The starting design was an 85-residue minibinder set against a BACK domain-containing protein from Aphidinae, whose sequence here may be just one domain. Every structure and binding outcome below came from a model, and none was measured.

Target: MVKLISSNELTVPSEEKIFESVIRWVKHDLDSRKPILPQLMEHVRLPLTSKDYILKNVVDEPLLNNCFKCKDYVIEALYFHLLKADELITVPHNIRTIPRQPGGIHKV

Starting design: NLFKLKRKIVKKIKKFRFFLKKKLKKVKKKAKKEKSKKKKKKLENEVKSLKTKIKIAEILLDNAERTKSPIKLFIIAQIAKRLAQ

This is the structural model for those sequences.
């Protein structure tokens, strides 16, 4: 699972769908998969999800309650949207803030 | 001093969380008594908004208590400030 969602070339309908898939996958076998959640969340590009989605769906997710690292990614996403609302401030660049490039073939 | 900055930020967020919880109680009680279907819906939406803000405040507190990064403390403070607006 981690290897699949870590791919920059993965074709996704939306970054929201990746978060939903991670949560569903962990819940399917909670005892064995919950320890993997911090590693999965590293590759969920929460900053690229909508602010409304974060507030309505991500903040209230019970799986994140006991995960310090997961909460750190939520804080990152909230701050990204705060900075984006202020057009005069440069947003951070990392693996979660840069859109995926599906297909793997890219022109120079 | 990083320790003093952390305690100041944590204290402010805890005070704001207490204010939000107190307001949530008042708005829940008002929504329960409201007879107008339209006004009741508006109050219920306010309840949802307050619950979300309380959840965000709890996330901020957990990370503010455990972080050693002044940059992360600054970020947490900025989010908390916007939440209070």
């Amino acid at each position: 699972m981690v290897k699949l969602i870590s791919s920059n070339e993965l074709t996704v309908p939306s970054e929201e769908k990746i978060f939903e898939s991670v949560i569903r996958w962990v819940k399917h076998d909670l005892d064995s998969r919950k320890p993997i959640l911090p590693q999965l969340m590293e590759h969920v590009r929460l900053p690229l999800t909508s602010k409304d989605y974060i507030l309505k769906n991500v903040v209230d997710e019970p799986l994140l309650n006991n995960c310090f690292k997961c909460k750190d990614y939520v804080i990152e996403a909230l701050y990204f949207h705060l900075l984006k609302a202020d057009e005069l401030i440069t947003v951070p660049h990392n693996i979660r803030t840069i859109p995926r490039q599906p297909g793997g073939i890219h022109k120079v | 001093n990083l320790f003093k900055l952390k305690r100041k930020i944590v204290k402010k967020i805890k005070k704001f969380r207490f204010f939000l919880k107190k307001k949530l109680k008042k708005v829940k009680k008002k929504a329960k008594k409201e007879k107008s279907k339209k006004k009741k819906k508006k109050l219920e939406n306010e309840v949802k908004s307050l619950k979300t803000k309380i959840k965000i405040a709890e996330i901020l507190l957990d990370n503010a208590e455990r972080t050693k990064s002044p940059i992360k403390l600054f970020i947490i403070a900025q989010i908390a400030k916007r939440l209070a607006q």

The binder met a mostly helical surface with its second and third helices. On helix 2, T52 rested on target L55, K55 and I56 on target V59, and L60 on target I75, while I59 spanned target V59, K71 and I75. Binder D62 formed a salt bridge with target K71, N63 lay against target F68 and I75, and R66 against target F68. On helix 3, K72 paired with target D72, binder I75, I76 and I79 covered target I75 and Y79 between them, and R82 lay on target L82.

Each candidate was built on the working design, the best so far, and replaced it only by improving on it. All substitutions were in the binder.

## Candidate 1: T52L and R66Y

With T52L and R66Y, the binder was a far weaker predicted hit than the starting design. T52 had rested on target L55 and R66 on target F68, but the candidate could not be placed reliably. Leucine and tyrosine look like natural partners for those nonpolar residues. Leucine may have been too bulky, or the tyrosine ring too rigid, and the pairing left the cause open.

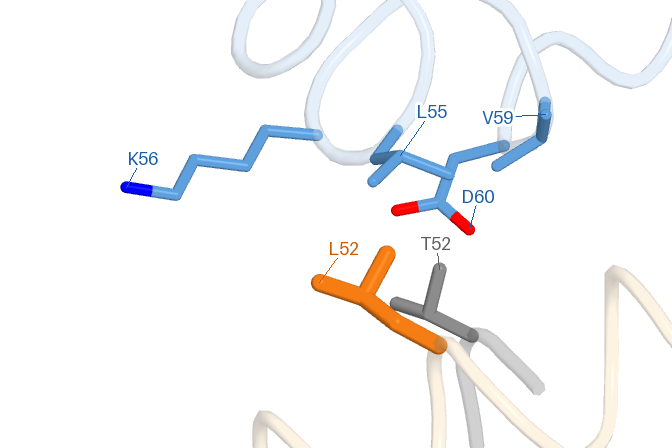
T52L beside target L55, V59 and D60, with the old side chain in gray, the new one in orange and target residues in blue. Throughout, dashed lines are the polar contacts of just the one model drawn; the text counts only contacts that most of the models share.

## Candidate 2: I59P and N63D

Under I59P and N63D, predicted affinity fell steeply. No dependable pose remained to replace the packing of I59 on target V59, K71 and I75, or of N63 on target F68 and I75. Proline tends to break a helix, and aspartate would have brought a negative charge near target D72. Either could have been enough.

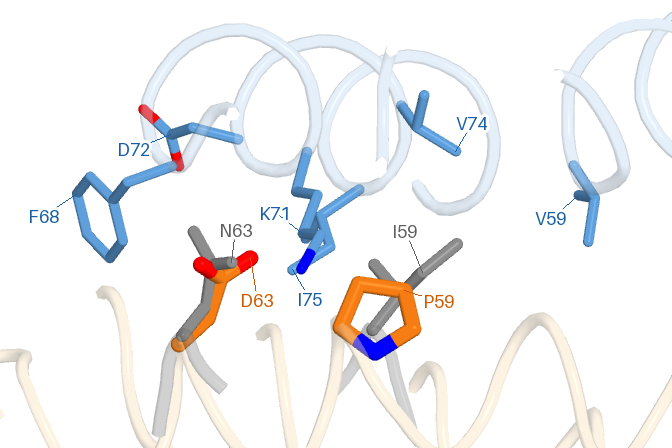
I59P and N63D laid onto the earlier pose, near target V59, F68, K71, D72 and I75.

## Candidate 3: I59T and F74Q

The model estimated that I59T with F74Q greatly diminished binding, leaving the binder's position uncertain. Threonine kept the branching of I59 but offered less nonpolar surface to target V59 and I75. Binder F74 had only grazed target Y79, so I suspected position 59, although losing the phenylalanine could also have unsettled the binder's fold.

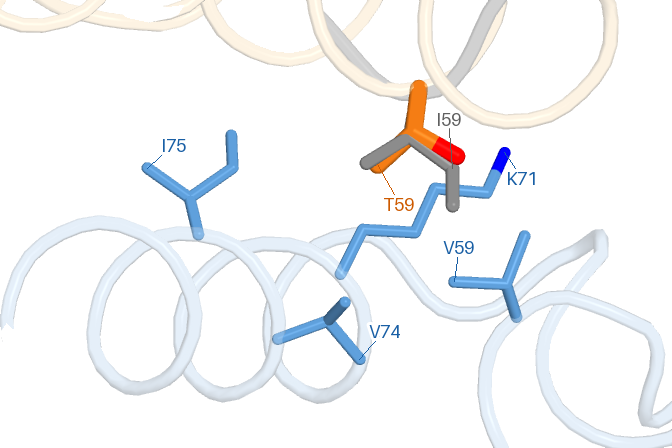
I59T laid onto the earlier pose, among target V59, K71, V74 and I75.

## Candidate 4: I59D and R66W

On the prediction, I called I59D with R66W a heavy loser for binding. It gave no trustworthy complex. Aspartate might in principle pair with target K71, but it would have sat where I59 covered target V59 and I75, and burying a charge there is probably costly. The large tryptophan, replacing R66 against target F68, may have added to the trouble.

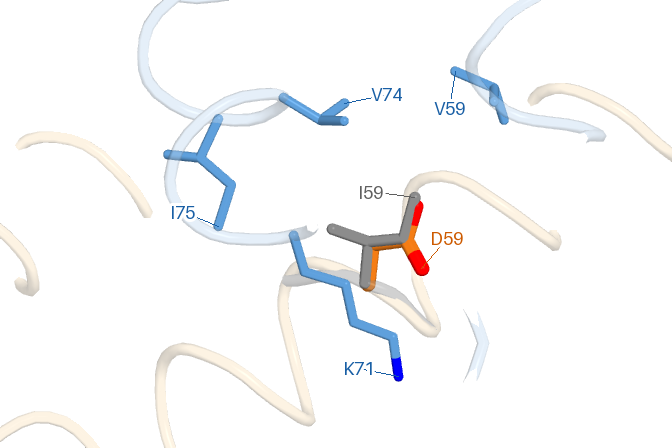
I59D laid onto the earlier pose, with target V59, K71, V74 and I75.

## Candidate 5: I59V and I75V

The binder carrying I59V and I75V was a much weaker hit in the model than the working design. Each substitution removed just one carbon, from I59 in the middle of the interface and from binder I75 against target Y79, yet no convincing pose survived. Hydrophobic character alone seemed insufficient, and at least one position may have needed isoleucine's reach.

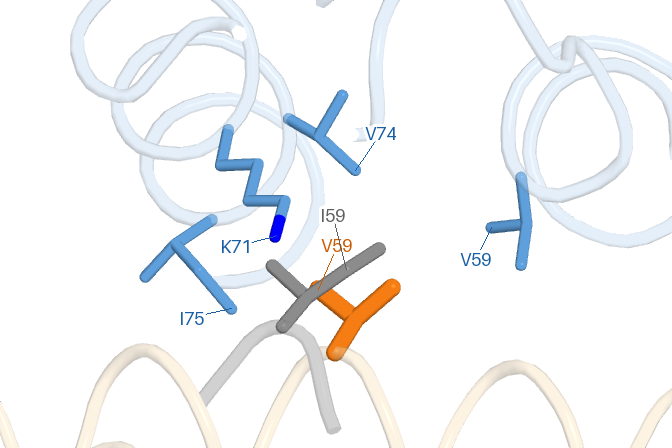
I59V surrounded by target V59, K71, V74 and I75.

## Candidate 6: L60Q and D62I

Computed affinity dropped sharply under L60Q and D62I. L60 had packed against target I75 and D62 had paired with target K71, whereas the new contacts could not be determined. The candidate made a nonpolar contact polar and removed the charge needed for a salt bridge, so either loss could have explained the result.

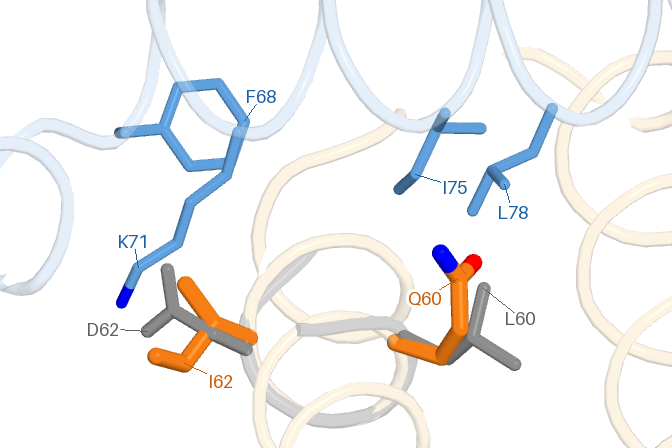
D62I and L60Q laid onto the earlier pose, facing target F68, K71, I75 and L78.

## Candidate 7: L60Q and I75M

By the model's estimate, L60Q with I75M weakened binding severely. The binder again had no settled placement. Methionine preserved a nonpolar side chain where binder I75 had met target Y79, while glutamine offered an amide to target I75 in place of leucine. L60Q, shared with the previous candidate, looked the likelier cause, though it was never tested alone.

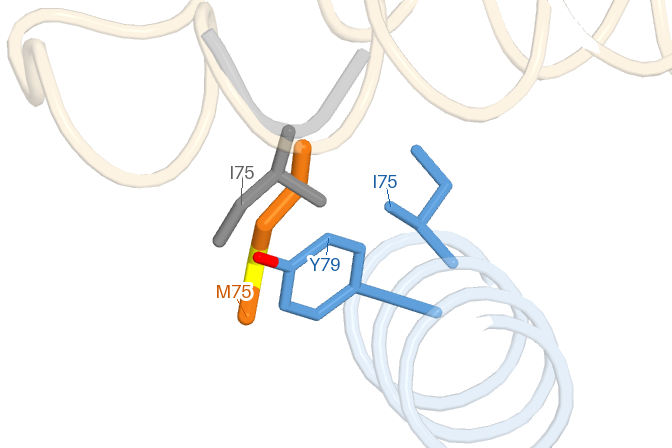
I75M next to target I75 and Y79.

## Candidate 8: I56M and I75Y

I counted I56M with I75Y as a big predicted loser. I56 had lain on target V59 and binder I75 on target Y79, and the variant gave no credible arrangement. Methionine is longer and more flexible than isoleucine, and tyrosine is considerably larger, so either might have spoiled a close fit.

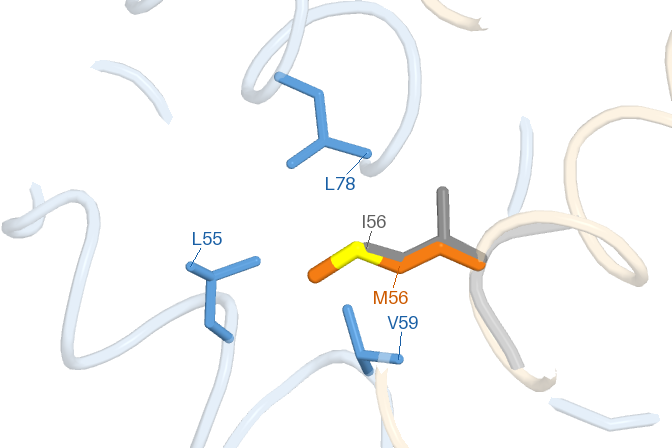
I56M laid onto the earlier pose, near target L55, V59 and L78.

## Candidate 9: K48Q

With K48Q, the binder was a stronger predicted hit than the working design. K48, on helix 2, had made no steady target contact, and Q48 only brushed target D60 in a loop. So faint a contact did not explain the gain, especially as lysine would ordinarily suit an acidic neighbour. K48Q was carried forward.

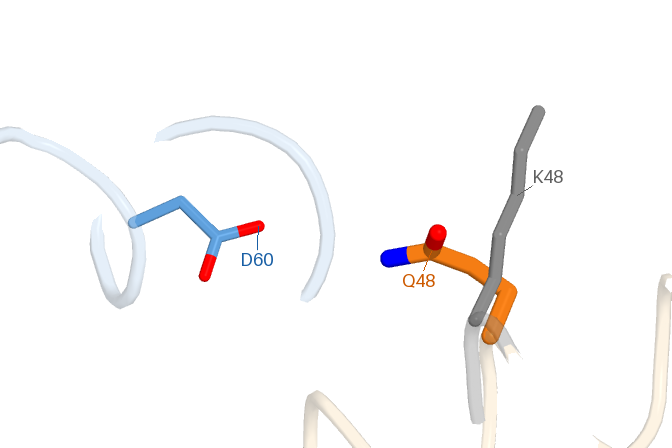
K48Q beside target D60.

## Candidate 10: K72E

Under K72E, modelled affinity went far down. Binder K72 had formed a salt bridge with target D72, and with glutamate the complex could no longer be modelled with confidence. Because this substitution came alone, the loss belonged to position 72. Most likely an attraction had become a repulsion between two acids.

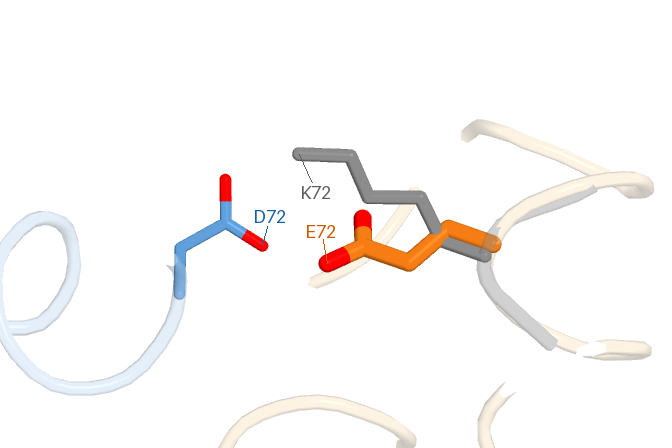
K72E laid onto the earlier pose, opposite target D72.

## Candidate 11: K55N and I79V

The model estimated that K55N with I79V boosted binding. K55 had packed on target V59, whereas N55 hydrogen-bonded to target D60. Binder I79 had been touching target I75, L78 and Y79, and the smaller valine kept L78 and Y79. Elsewhere, T52 gained packing on target V59 and a hydrogen bond to target D60, and N63 gained a hydrogen bond to the backbone of target F68.

The shorter side chains may have let helix 2 settle closer, though neither could be credited separately. Both entered the working design.

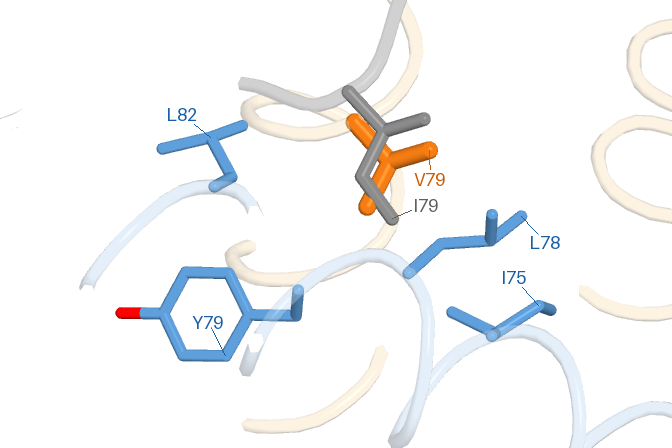
I79V among target I75, L78, Y79 and L82.

## Candidate 12: K51L and R82D

I rated K51L with R82D a major loser for predicted binding. No reliable pose emerged. Binder K51 had only skimmed target D60, but R82 had packed on target L82 and formed a salt bridge with target D86, despite sitting near the like charge of target K51. A short aspartate would probably have lost that packing and repelled D86. That made R82D the stronger suspect without clearing K51L.

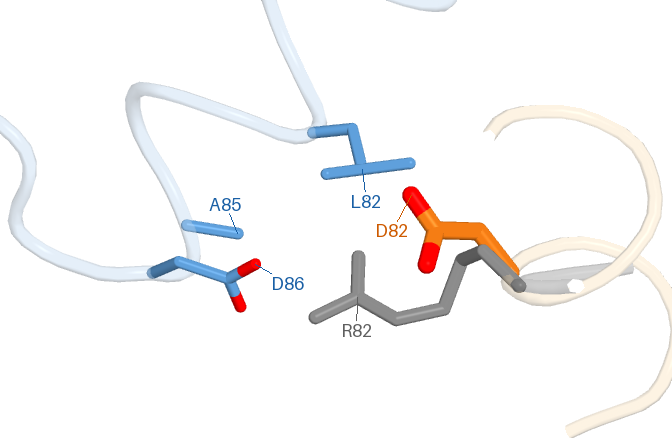
R82D laid onto the earlier pose, with target L82, A85 and D86.

## Candidate 13: I75V

The binder with I75V was a predicted hit comparable to the working design, and was not adopted. Valine packed on target Y79 as isoleucine had, so the extra carbon appeared dispensable. This pointed to I59V as the problem in candidate 5, although the surrounding design had changed since then.

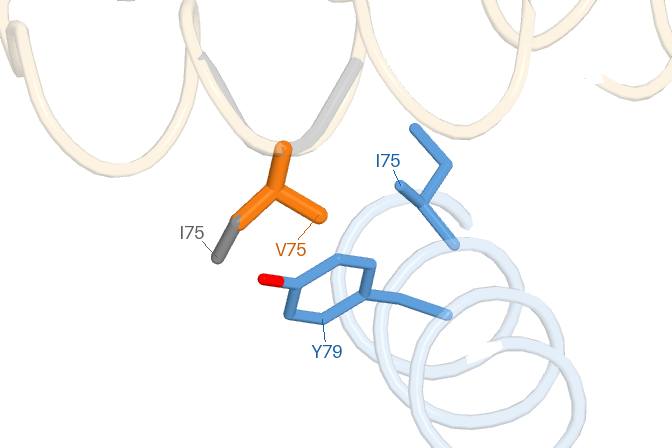
I75V against target I75 and Y79.

## Candidate 14: I56M

Predicted affinity plunged under I56M. In the working design, I56 lay against both target V59 and L78, while methionine yielded no dependable pose. As both side chains are nonpolar, the compact, branched shape of isoleucine probably mattered. I56M could therefore have accounted for candidate 8, leaving the effect of I75Y unknown.

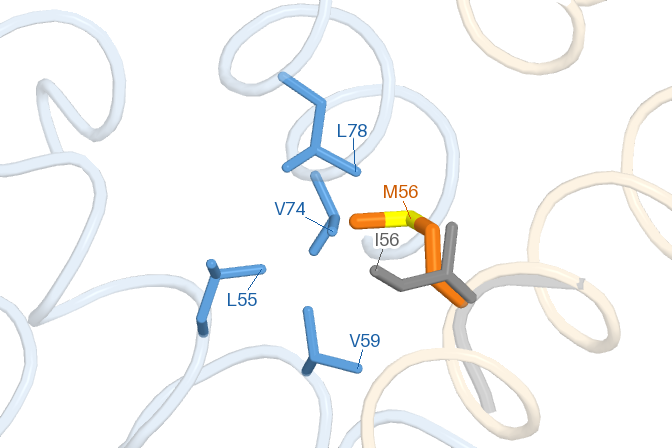
I56M laid onto the earlier pose, among target L55, V59, V74 and L78.

## Candidate 15: I56E and R82Q

The model estimated that I56E with R82Q cut binding drastically, and it could not position the binder with any assurance. Glutamate put a charge where I56 had fitted against target V59 and L78. Glutamine could not reproduce the salt bridge from R82 to target D86. Given the sensitivity of position 56, this said little about R82Q itself.

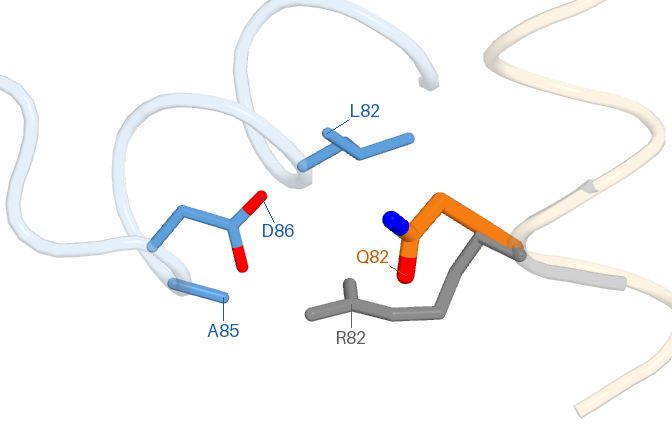
R82Q laid onto the earlier pose, near target L82, A85 and D86.

## Candidate 16: I56E and V79P

I judged I56E with V79P a severe loser in the model. The binder's placement was again unresolved. Besides the acid facing target V59 and L78, it had a proline within helix 3, where V79 had packed on target L78 and Y79. Both contacting helices may thus have been compromised.

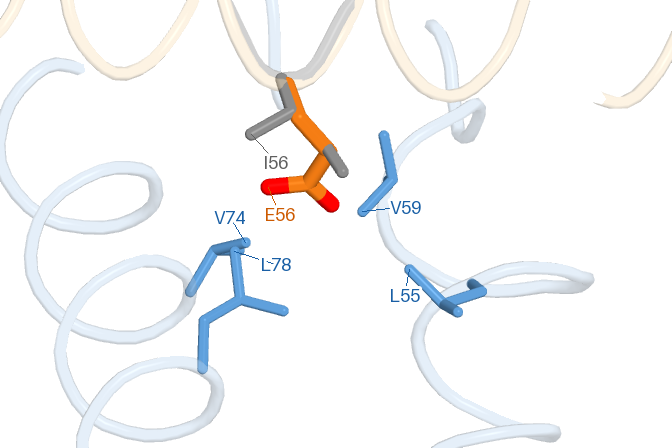
I56E laid onto the earlier pose, facing target L55, V59, V74 and L78.

## Candidate 17: T52A and I75M

With T52A and I75M, the binder was a stronger computed hit than the working design. A52 kept threonine's contact with target L55 but gave up target V59 and the hydrogen bond to target D60. M75 packed on target Y79 as before. N55 traded its own hydrogen bond for packing on target V59 and D60, and I59 regained contact with target V59.

The hydrogen bonds to D60 thus seemed dispensable. A small residue at 52 may have allowed closer seating, consistent with the loss when T52L was present, but methionine could equally have contributed. Both substitutions were kept.

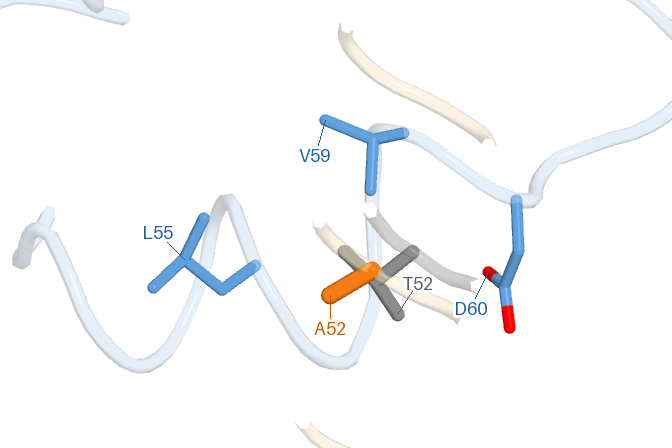
T52A beside target L55, V59 and D60.

## Candidate 18: N63K and R66I

Under N63K and R66I, expected affinity fell a long way, although a pose was still obtained. N63 had hydrogen-bonded to target D72 and the backbone of target F68. K63 lost those bonds, kept the packing on target F68, K71 and I75, and made a salt bridge with target D72. I66 lay on target F68 as arginine had. Binder M75 gained contact with target I75, while F74 lost target Y79.

The new salt bridge did not rescue the candidate. Asparagine's hydrogen bonds may have been worth more, though R66I could also have been responsible.

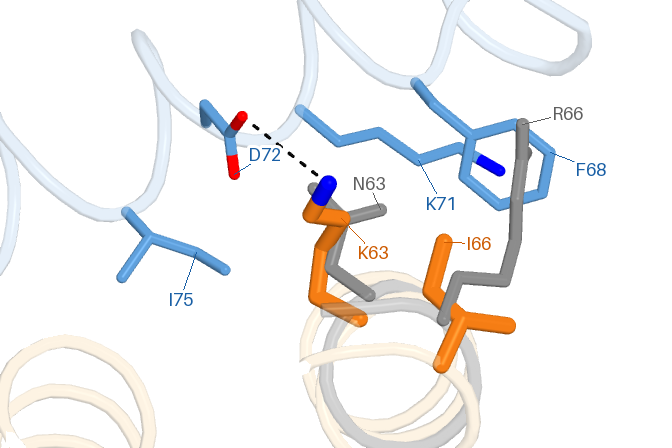
N63K and R66I with target F68, K71, D72 and I75.

## The final design

Candidate 17 was the best overall, carrying K48Q, T52A, K55N, I75M and I79V. It was predicted to bind far better than the start, with a confidently modelled interface.

Final design: NLFKLKRKIVKKIKKFRFFLKKKLKKVKKKAKKEKSKKKKKKLENEVQSLKAKINIAEILLDNAERTKSPIKLFMIAQVAKRLAQ

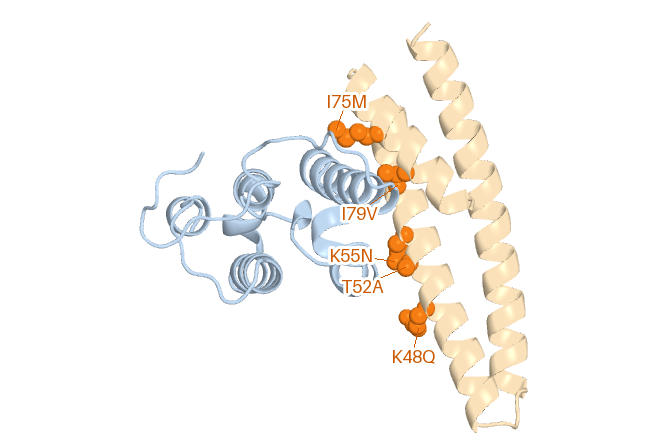
The whole final complex, with the target pale blue, the binder pale orange and side chains that differ from the start as orange spheres.

## What this target wanted

The predictions favored a closely fitted nonpolar centre, with binder I56, I59 and L60 covering target V59, I75 and L78. The evidence was cleanest for isoleucine at 56, while every substitution at 59 or 60 came paired with another. Against target Y79, binder position 75 accepted isoleucine, valine or methionine, and valine served at 79. Near target L55 and the V59–D60 loop, the best design had small side chains, A52 and N55, with a neutral glutamine at 48.

Around that centre, the predictions favored a positive binder K72 opposite target D72. With less certainty, they supported keeping D62 for target K71, R82 for target D86, R66 against target F68, and N63 for its hydrogen bonds. They argued against acids facing acids, polar or charged residues in the nonpolar centre, prolines in the contacting helices, and assuming that any hydrophobic side chain could stand in for another.